# Replacements in a nanobody against an ASCH domain protein

The starting design is a nanobody that sits across a helix of its target, an ASCH domain-containing protein from Pseudomonadota, and reaches a neighboring strand with its CDR3 loop.

Target: MPMDFSHVTSRAQAEALVKRGELVRIRFFPKRFGGRADRENIGYVPPGALMMIDFANDRVSGLIDLKAIDRLVVEPKYRGKSIVPVQIVYICSGEGEATIDMTLNIW

Starting nanobody: QLQLVESGGGLVQAGGSLRLSCTASGSNVPMGWFRQGPGKEREFVAYINRYEDTTYYADSVKGRFTISRDNAKNTLYLQMNSLKSEDTAVYYCAAVYQRGLPLTEVWGKGTRVTVSS

Folding the sequences together gives this model.
């Protein structure tokens, strides 16, 4: 999808797009796992990304329920000075050394 | 083996209504509606979180379109009212599925909606 958010370089710009429905606020570390609405945990993504984010959250829930993992790290990746992530990486781990990773391509 | 089948498209006069359906075979996964108008890029239309019933709409369709789902039938619906010529597009159902990294979007073949004036 040829979305381009390279010019969104401040939270004020992102919030203006939220008011127009072009971006939505998300919590990087999900609310269902205790993620707070702190400045560092608030991100901005286009609405079309929500189904991927929900899938990732659902899969993490499933892995926790199976006791396969007990740790989650969510790492947004950025391009240039934009504050809209190009990728969001979910890194799940448990008692072993192996991780289970999911990568969401945003723009 | 996830497959998506859209239906319900057609020709309608401006101001009319259509209801689109999308049935997914296999897993119950997040699904959303997108569209591609003539000479335009594919764009987001609507999404519903299947557990929290939270809905999201593109500004261009708010108040006119209603998304819903039936989890037991693994079916997504889009009720389109007060249709405008600008709504003319191929409407796609999309879902997310994982067979590796990164996550994979699965797209239906689309259903054509034509709104005549």
């Amino acid at each position: 999808m040829p979305m381009d958010f390279s010019h969104v370089t401040s939270r004020a710009q992102a919030e203006a797009l939220v008011k127009r429905g072009e971006l939505v606020r998300i919590r990087f570390f999900p609310k269902r796992f205790g993620g707070r609405a702190d400045r560092e945990n608030i991100g901005y993504v286009p609405p079309g990304a929500l189904m991927m984010i929900d899938f990732a959250n659902d899969r993490v829930s499933g892995l926790i329920d199976l006791k396969a993992i007990d740790r989650l790290v969510v790492e947004p990746k950025y391009r240039g000075k934009s504050i809209v992530p190009v990728q969001i990486v979910y890194i799940c781990s448990g008692e072993g050394e192996a991780t289970i990773d999911m990568t969401l391509n945003i723009w | 083996q996830l497959q998506l089948v859209e239906s319900g498209g057609g020709l309608v006069q401006a101001g009319g209504s259509l209801r689109l359906s999308c049935t997914a075979s296999g897993s119950n996964v997040p699904m959303g509606w997108f569209r591609q108008g003539p000479g335009k890029e594919r764009e987001f239309v609507a999404y519903i979180n299947r557990y929290e019933d939270t809905t999201y709409y593109a500004d261009s369709v708010k108040g006119r379109f209603t998304i819903s789902r039936d989890n037991a039938k693994n079916t997504l619906y889009l009720q389109m009212n007060s249709l405008k010529s600008e709504d003319t597009a191929v409407y796609y159902c999309a879902a997310v599925y994982q067979r590796g990294l990164p996550l994979t979007e699965v797209w239906g073949k689309g259903t054509r909606v034509t709104v005549s004036s």

Numbering is sequential along each chain and follows no antibody scheme. Binder Pro30, Phe34, Tyr47 and Val96 surround target Met51, binder Tyr47 and Asn49 hydrogen-bond to target Asp54, and binder Arg50 forms a salt bridge with target Asp58. Binder Leu103 pairs backbones with target Thr103.

All structures and outcomes here are computed predictions, untested by experiment. Each candidate is compared with its parent, the best design so far.

## Leu101→Ser

What does serine do at binder position 101? Predicted binding is much stronger, and this candidate becomes the parent. Leucine lay against target Asp101 and Met102, whereas serine hydrogen-bonds to target Thr103. Binder Glu41 also gains contact with target Met1. A small side chain may fit better beside this strand.

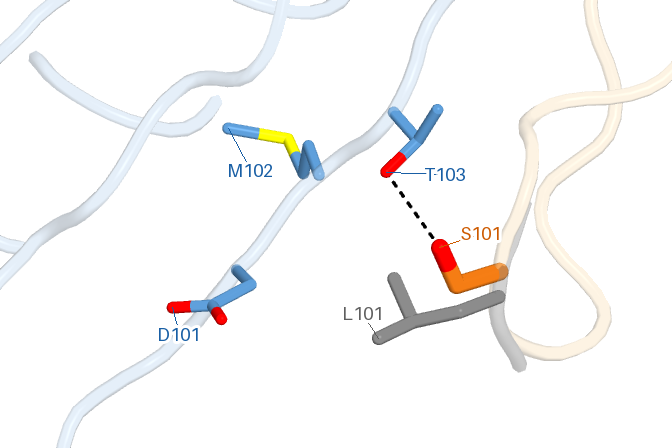
Leu101→Ser beside target Asp101, Met102 and Thr103, with the old side chain gray, the new orange and the target's residues blue. These views use one predicted model apiece and draw its polar contacts as dashes; the description keeps to bonds found in a majority of the models.

## Ala95→Tyr + Leu103→Asn

How do tyrosine at 95 and asparagine at 103 fare? They rank far worse, and the binder cannot be placed reliably. Ala95 grazed target Met51, while Leu103 rested against target Phe55 and Leu104. Added bulk or lost hydrophobic packing could be responsible.

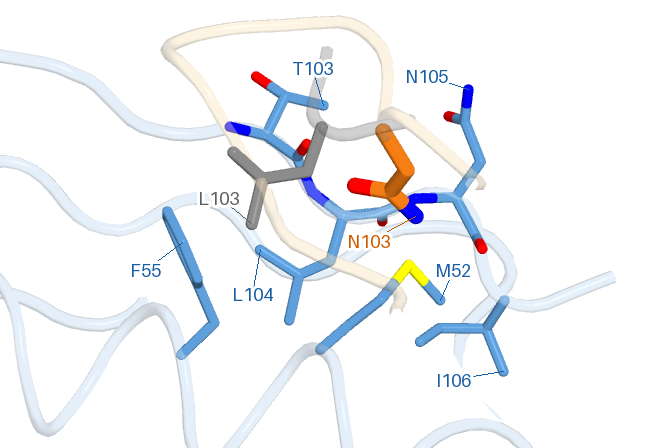
Leu103→Asn, overlaid on the parent's pose near target Phe55, Thr103 and Leu104.

## Val96→Tyr + Ser101→Leu + Pro102→His

What if leucine returns to 101 alongside Tyr96 and His102? The combination is computed to be highly unfavorable, with no dependable binding geometry. It undoes the serine gain, and tyrosine may crowd target Met51, Met52 and Phe55, where valine fitted. The effects cannot be separated.

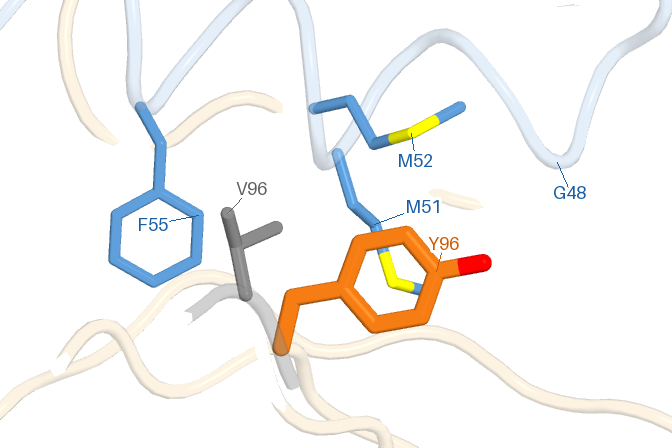
Val96→Tyr with target Gly48, Met51, Met52 and Phe55.

## Thr104→Ile

Does isoleucine at binder position 104 matter? It is expected to reduce affinity sharply. Neither side chain touches the target steadily. Binder Glu41 loses its hydrogen bond to target Met1 and binder Asp59 leaves target Arg20, but local contacts offer no explanation.

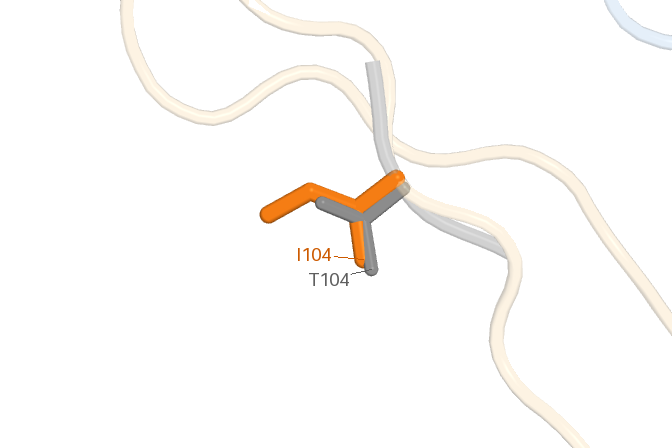
Thr104→Ile, with no target residue close enough to draw.

## Ser101→Thr + Glu105→Val

What follows from threonine at 101 and valine at 105? Predicted binding is much weaker. Threonine lies against target Asp101 and Met102, bonding to target Thr103 through the backbone instead. Valine touches target Met51 and Met52 but removes a charge, and binder Glu41 leaves target Met1. Either replacement could carry the cost.

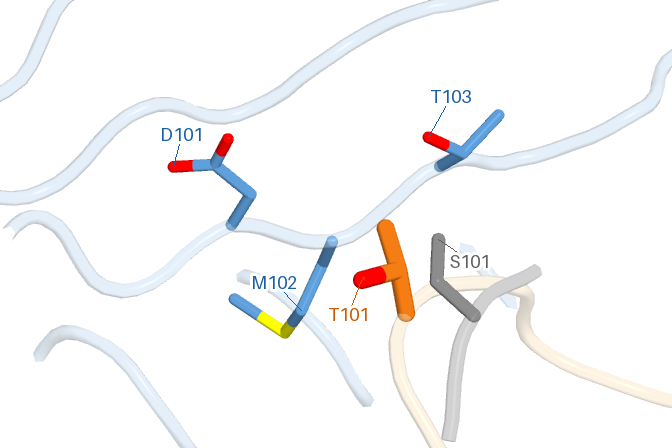
Ser101→Thr beside target Asp101, Met102 and Thr103.

## Glu105→Asp

How does a shorter acid perform at 105? It is predicted to be strongly deleterious. Glutamate leaned on target Met51, while aspartate only brushes target Met52. Since the charge is unchanged, reach probably matters here.

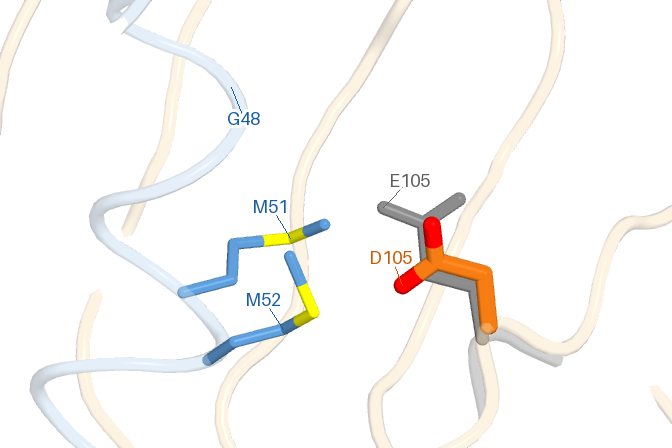
Glu105→Asp near target Gly48, Met51 and Met52.

## Arg50→Thr + Tyr51→Ala

What happens with threonine at 50 and alanine at 51? The candidate ranks worse. Both old side chains engaged target Asp58. Threonine offers a hydrogen bond in place of the salt bridge, and alanine makes no lasting contact, so poorer pairing with this acid is a plausible cause.

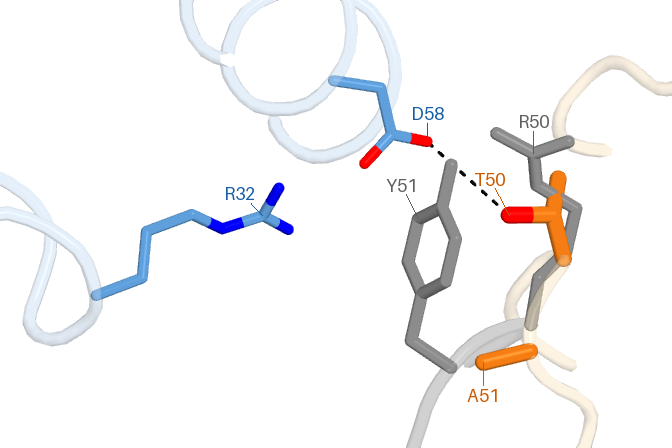
Arg50→Thr + Tyr51→Ala with target Arg32 and Asp58.

## Asn49→Tyr + Ala94→Leu

What comes of enlarging 49 to tyrosine and 94 to leucine? The pair is computed to be very unfavorable. Tyrosine meets target Asp54 and leucine retains contact with target Met51, but the binder shifts, pulling its Phe34 off target Gly48 and its Glu41 off target Met1. The extra bulk may force this movement.

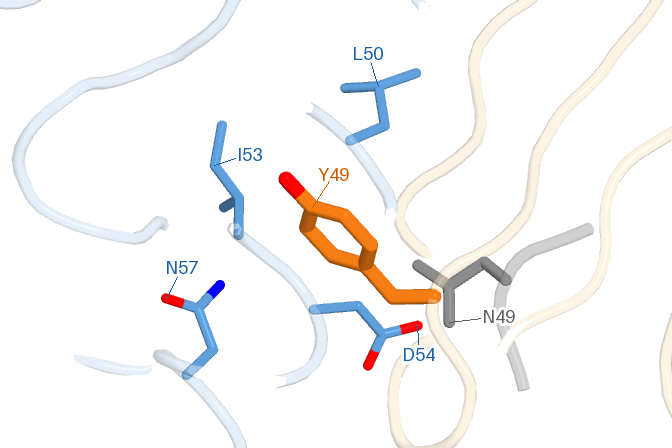
Asn49→Tyr among target Leu50, Ile53, Asp54 and Asn57.

## Tyr56→Leu + Ala95→Lys + Leu103→Gln

Where do binder Leu56, Lys95 and Gln103 leave the design? It ranks far worse, and its placement is uncertain. Tyr56 had covered target Val24 and Leu50. As before, a larger residue at 95 accompanies a polar one at 103, so no single replacement can be blamed.

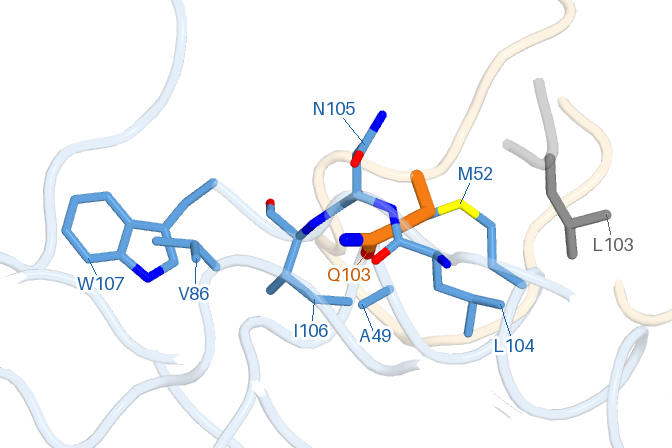
Leu103→Gln, superimposed on the parent's pose near target Met52, Leu104 and Ile106.

## Glu52→Asp + Tyr97→Ser + Thr104→Ile

What about combining binder Asp52, Ser97 and Ile104? Predicted binding is stronger, making this the parent. None of these positions contacts the target steadily before or after, although binder Tyr51 now meets target Arg32. Ile104 alone was unfavorable, and the contacts do not explain the reversal.

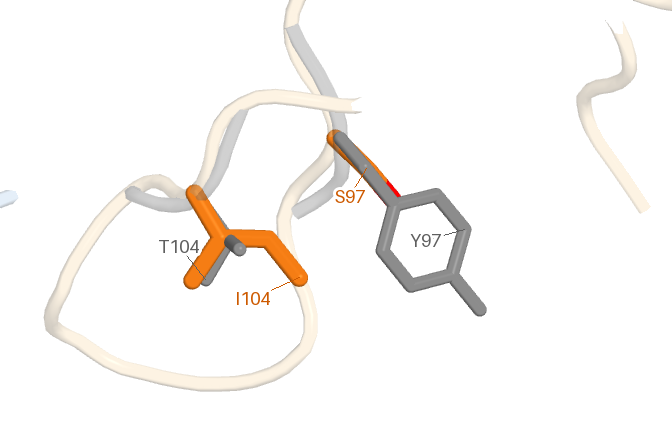
Tyr97→Ser + Thr104→Ile, with no target residue within drawing range.

## Ser101→Phe

How does phenylalanine fare at 101? It is expected to reduce affinity greatly. The backbone hydrogen bond to target Thr103 survives, but serine's additional bond disappears. As with leucine, a large hydrophobic group seems ill suited to this spot.

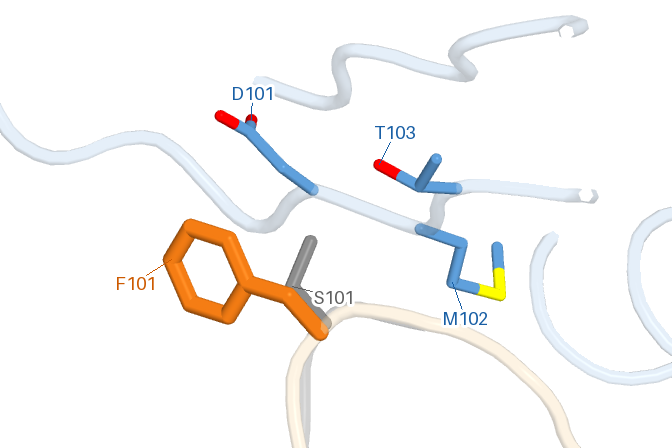
Ser101→Phe beside target Asp101, Met102 and Thr103.

## Arg50→Phe + Tyr56→Phe + Pro102→Asn

What do phenylalanines at 50 and 56 do alongside asparagine at 102? The set is predicted to be about neutral, and the parent stays. The salt bridge to target Asp58, the contact with target Val24 and binder Ser101's side-chain hydrogen bond all vanish. They may be dispensable, or offset in ways the contacts do not reveal.

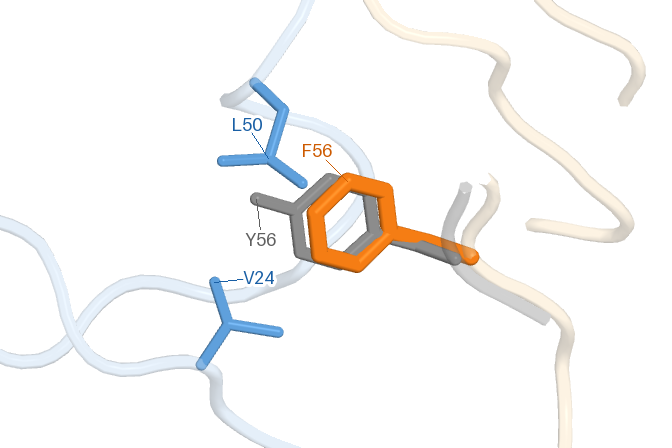
Tyr56→Phe with target Val24 and Leu50.

## Gln98→Phe

What is the effect of phenylalanine at 98? Predicted binding is far weaker. Glutamine touched target Phe55 and hydrogen-bonded to target Arg59. The ring contacts both, plus target Met102, but lacks that bond. Binder Ser101 also loses its backbone bond to target Thr103, suggesting that the bulk disturbs the loop.

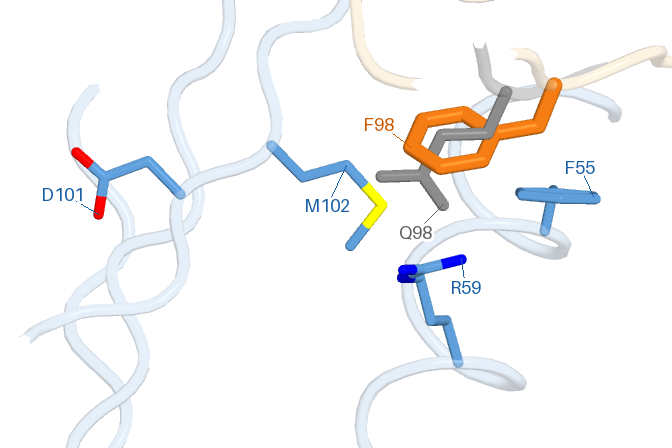
Gln98→Phe near target Phe55, Arg59 and Met102.

## Asn49→Leu + Tyr51→Phe

How do leucine at 49 and phenylalanine at 51 compare with the parent? They rank much worse. Phenylalanine gains contacts around target Arg32, but leucine cannot reproduce asparagine's hydrogen bond to target Asp54, and binder Pro30 leaves target Met51. Peripheral gains apparently fail to offset central losses.

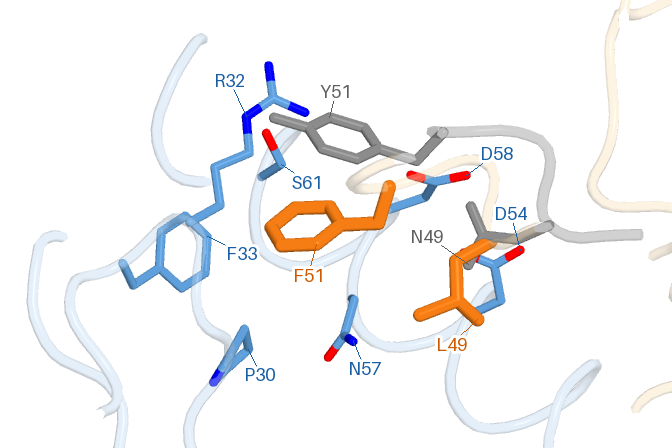
Asn49→Leu + Tyr51→Phe with target Arg32, Phe33, Asp54 and Asn57.

## Ser101→Val

What does valine bring to 101? It is computed to be strongly unfavorable. Both hydrogen bonds to target Thr103 disappear, and binder Pro102 takes over from binder Leu103 against target Phe55. The branched side chain seems to push the loop out of register.

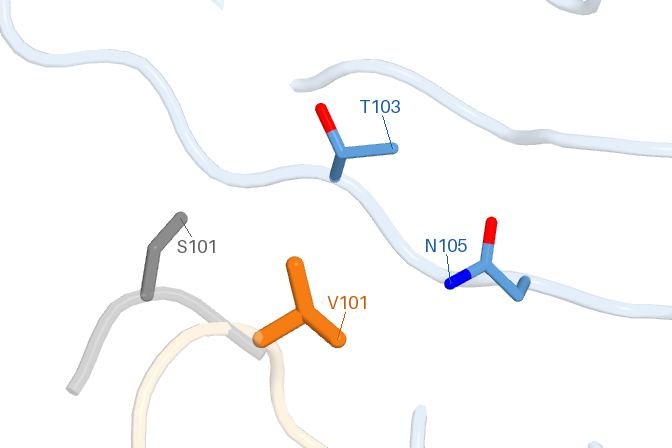
Ser101→Val near target Thr103 and Asn105, with the parent overlaid on the new pose.

## Tyr51→Ala + Gln98→Glu + Ser101→Val

And if binder Ala51 and Glu98 accompany that valine? Predicted binding is again much weaker. Alanine only grazes target Arg32, glutamate keeps target Phe55 without bonding to Arg59, and valine has no stable contact. Valine alone was costly, so the others' shares are unclear.

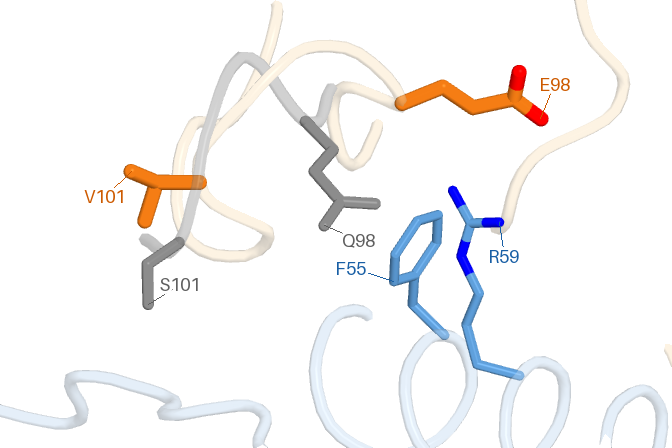
Gln98→Glu + Ser101→Val near target Phe55 and Arg59, with the parent overlaid on the new pose.

## Val96→Ala + Pro102→Leu

What results from alanine at 96 and leucine at 102? The pair is expected to enhance affinity and is carried forward. Alanine keeps valine's contacts with target Met51, Met52 and Phe55, while leucine, like proline, skims the strand. Binder Leu103 gains packing against target Thr103 as binder Ser101 loses its side-chain bond. Either replacement might help the loop settle.

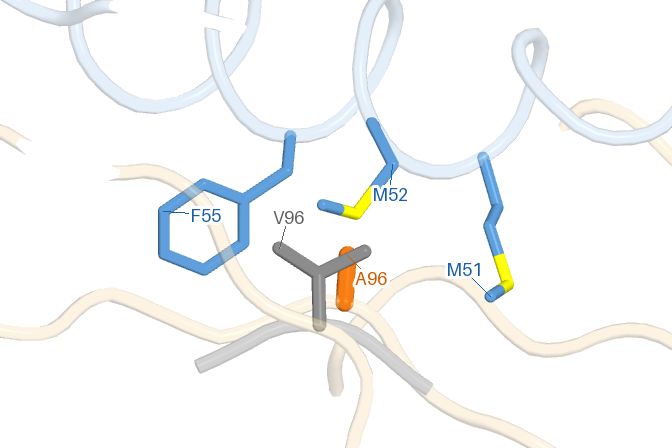
Val96→Ala with target Met51, Met52 and Phe55.

## Ala96→Ile + Leu103→Val

How do isoleucine at 96 and valine at 103 perform? They are predicted to be deleterious. Both positions keep their target partners, but binder Ala94 leaves target Met51 and binder Tyr51 leaves target Arg32. Shape, beyond hydrophobicity alone, probably matters.

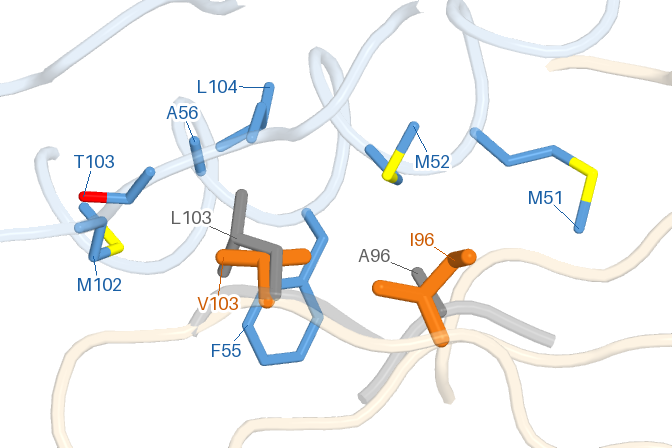
Ala96→Ile + Leu103→Val among target Met51, Met52, Phe55 and Leu104.

## What this target wants from a binder

The best design carries Glu52→Asp + Val96→Ala + Tyr97→Ser + Leu101→Ser + Pro102→Leu + Thr104→Ile. It ranks far better than the start and has a confidently predicted interface.

Final nanobody: QLQLVESGGGLVQAGGSLRLSCTASGSNVPMGWFRQGPGKEREFVAYINRYDDTTYYADSVKGRFTISRDNAKNTLYLQMNSLKSEDTAVYYCAAASQRGSLLIEVWGKGTRVTVSS

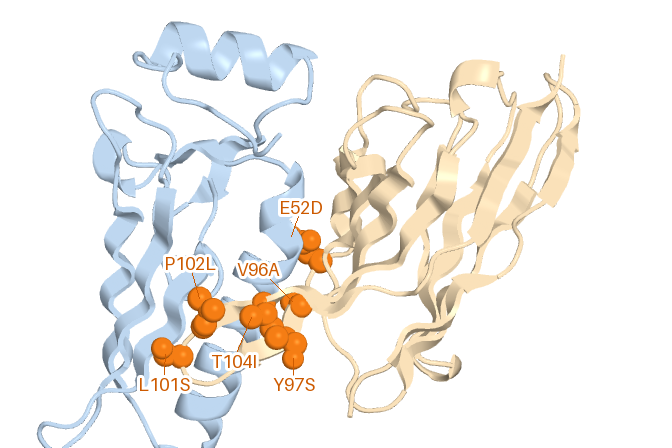
The final complex, with the target pale blue, the binder pale orange and replaced side chains as orange spheres.

The predictions favor covering target Met51, Met52 and Phe55 with binder Pro30, Phe34, Tyr47, small residues at 94 and 96, leucine at 103 and the long glutamate at 105. They also favor hydrogen-bonding partners for target Asp54 at binder 47 and 49, glutamine over phenylalanine at 98, and a small serine at 101, whose backbone joins Leu103's in bonding to target Thr103. The salt bridge from binder Arg50 appears negotiable.

They disfavor leucine, phenylalanine or valine at binder 101 and aspartate at 105. Bulk at 49 or 94–96 and polar residues at 103 also look risky, though that evidence comes only from combined replacements.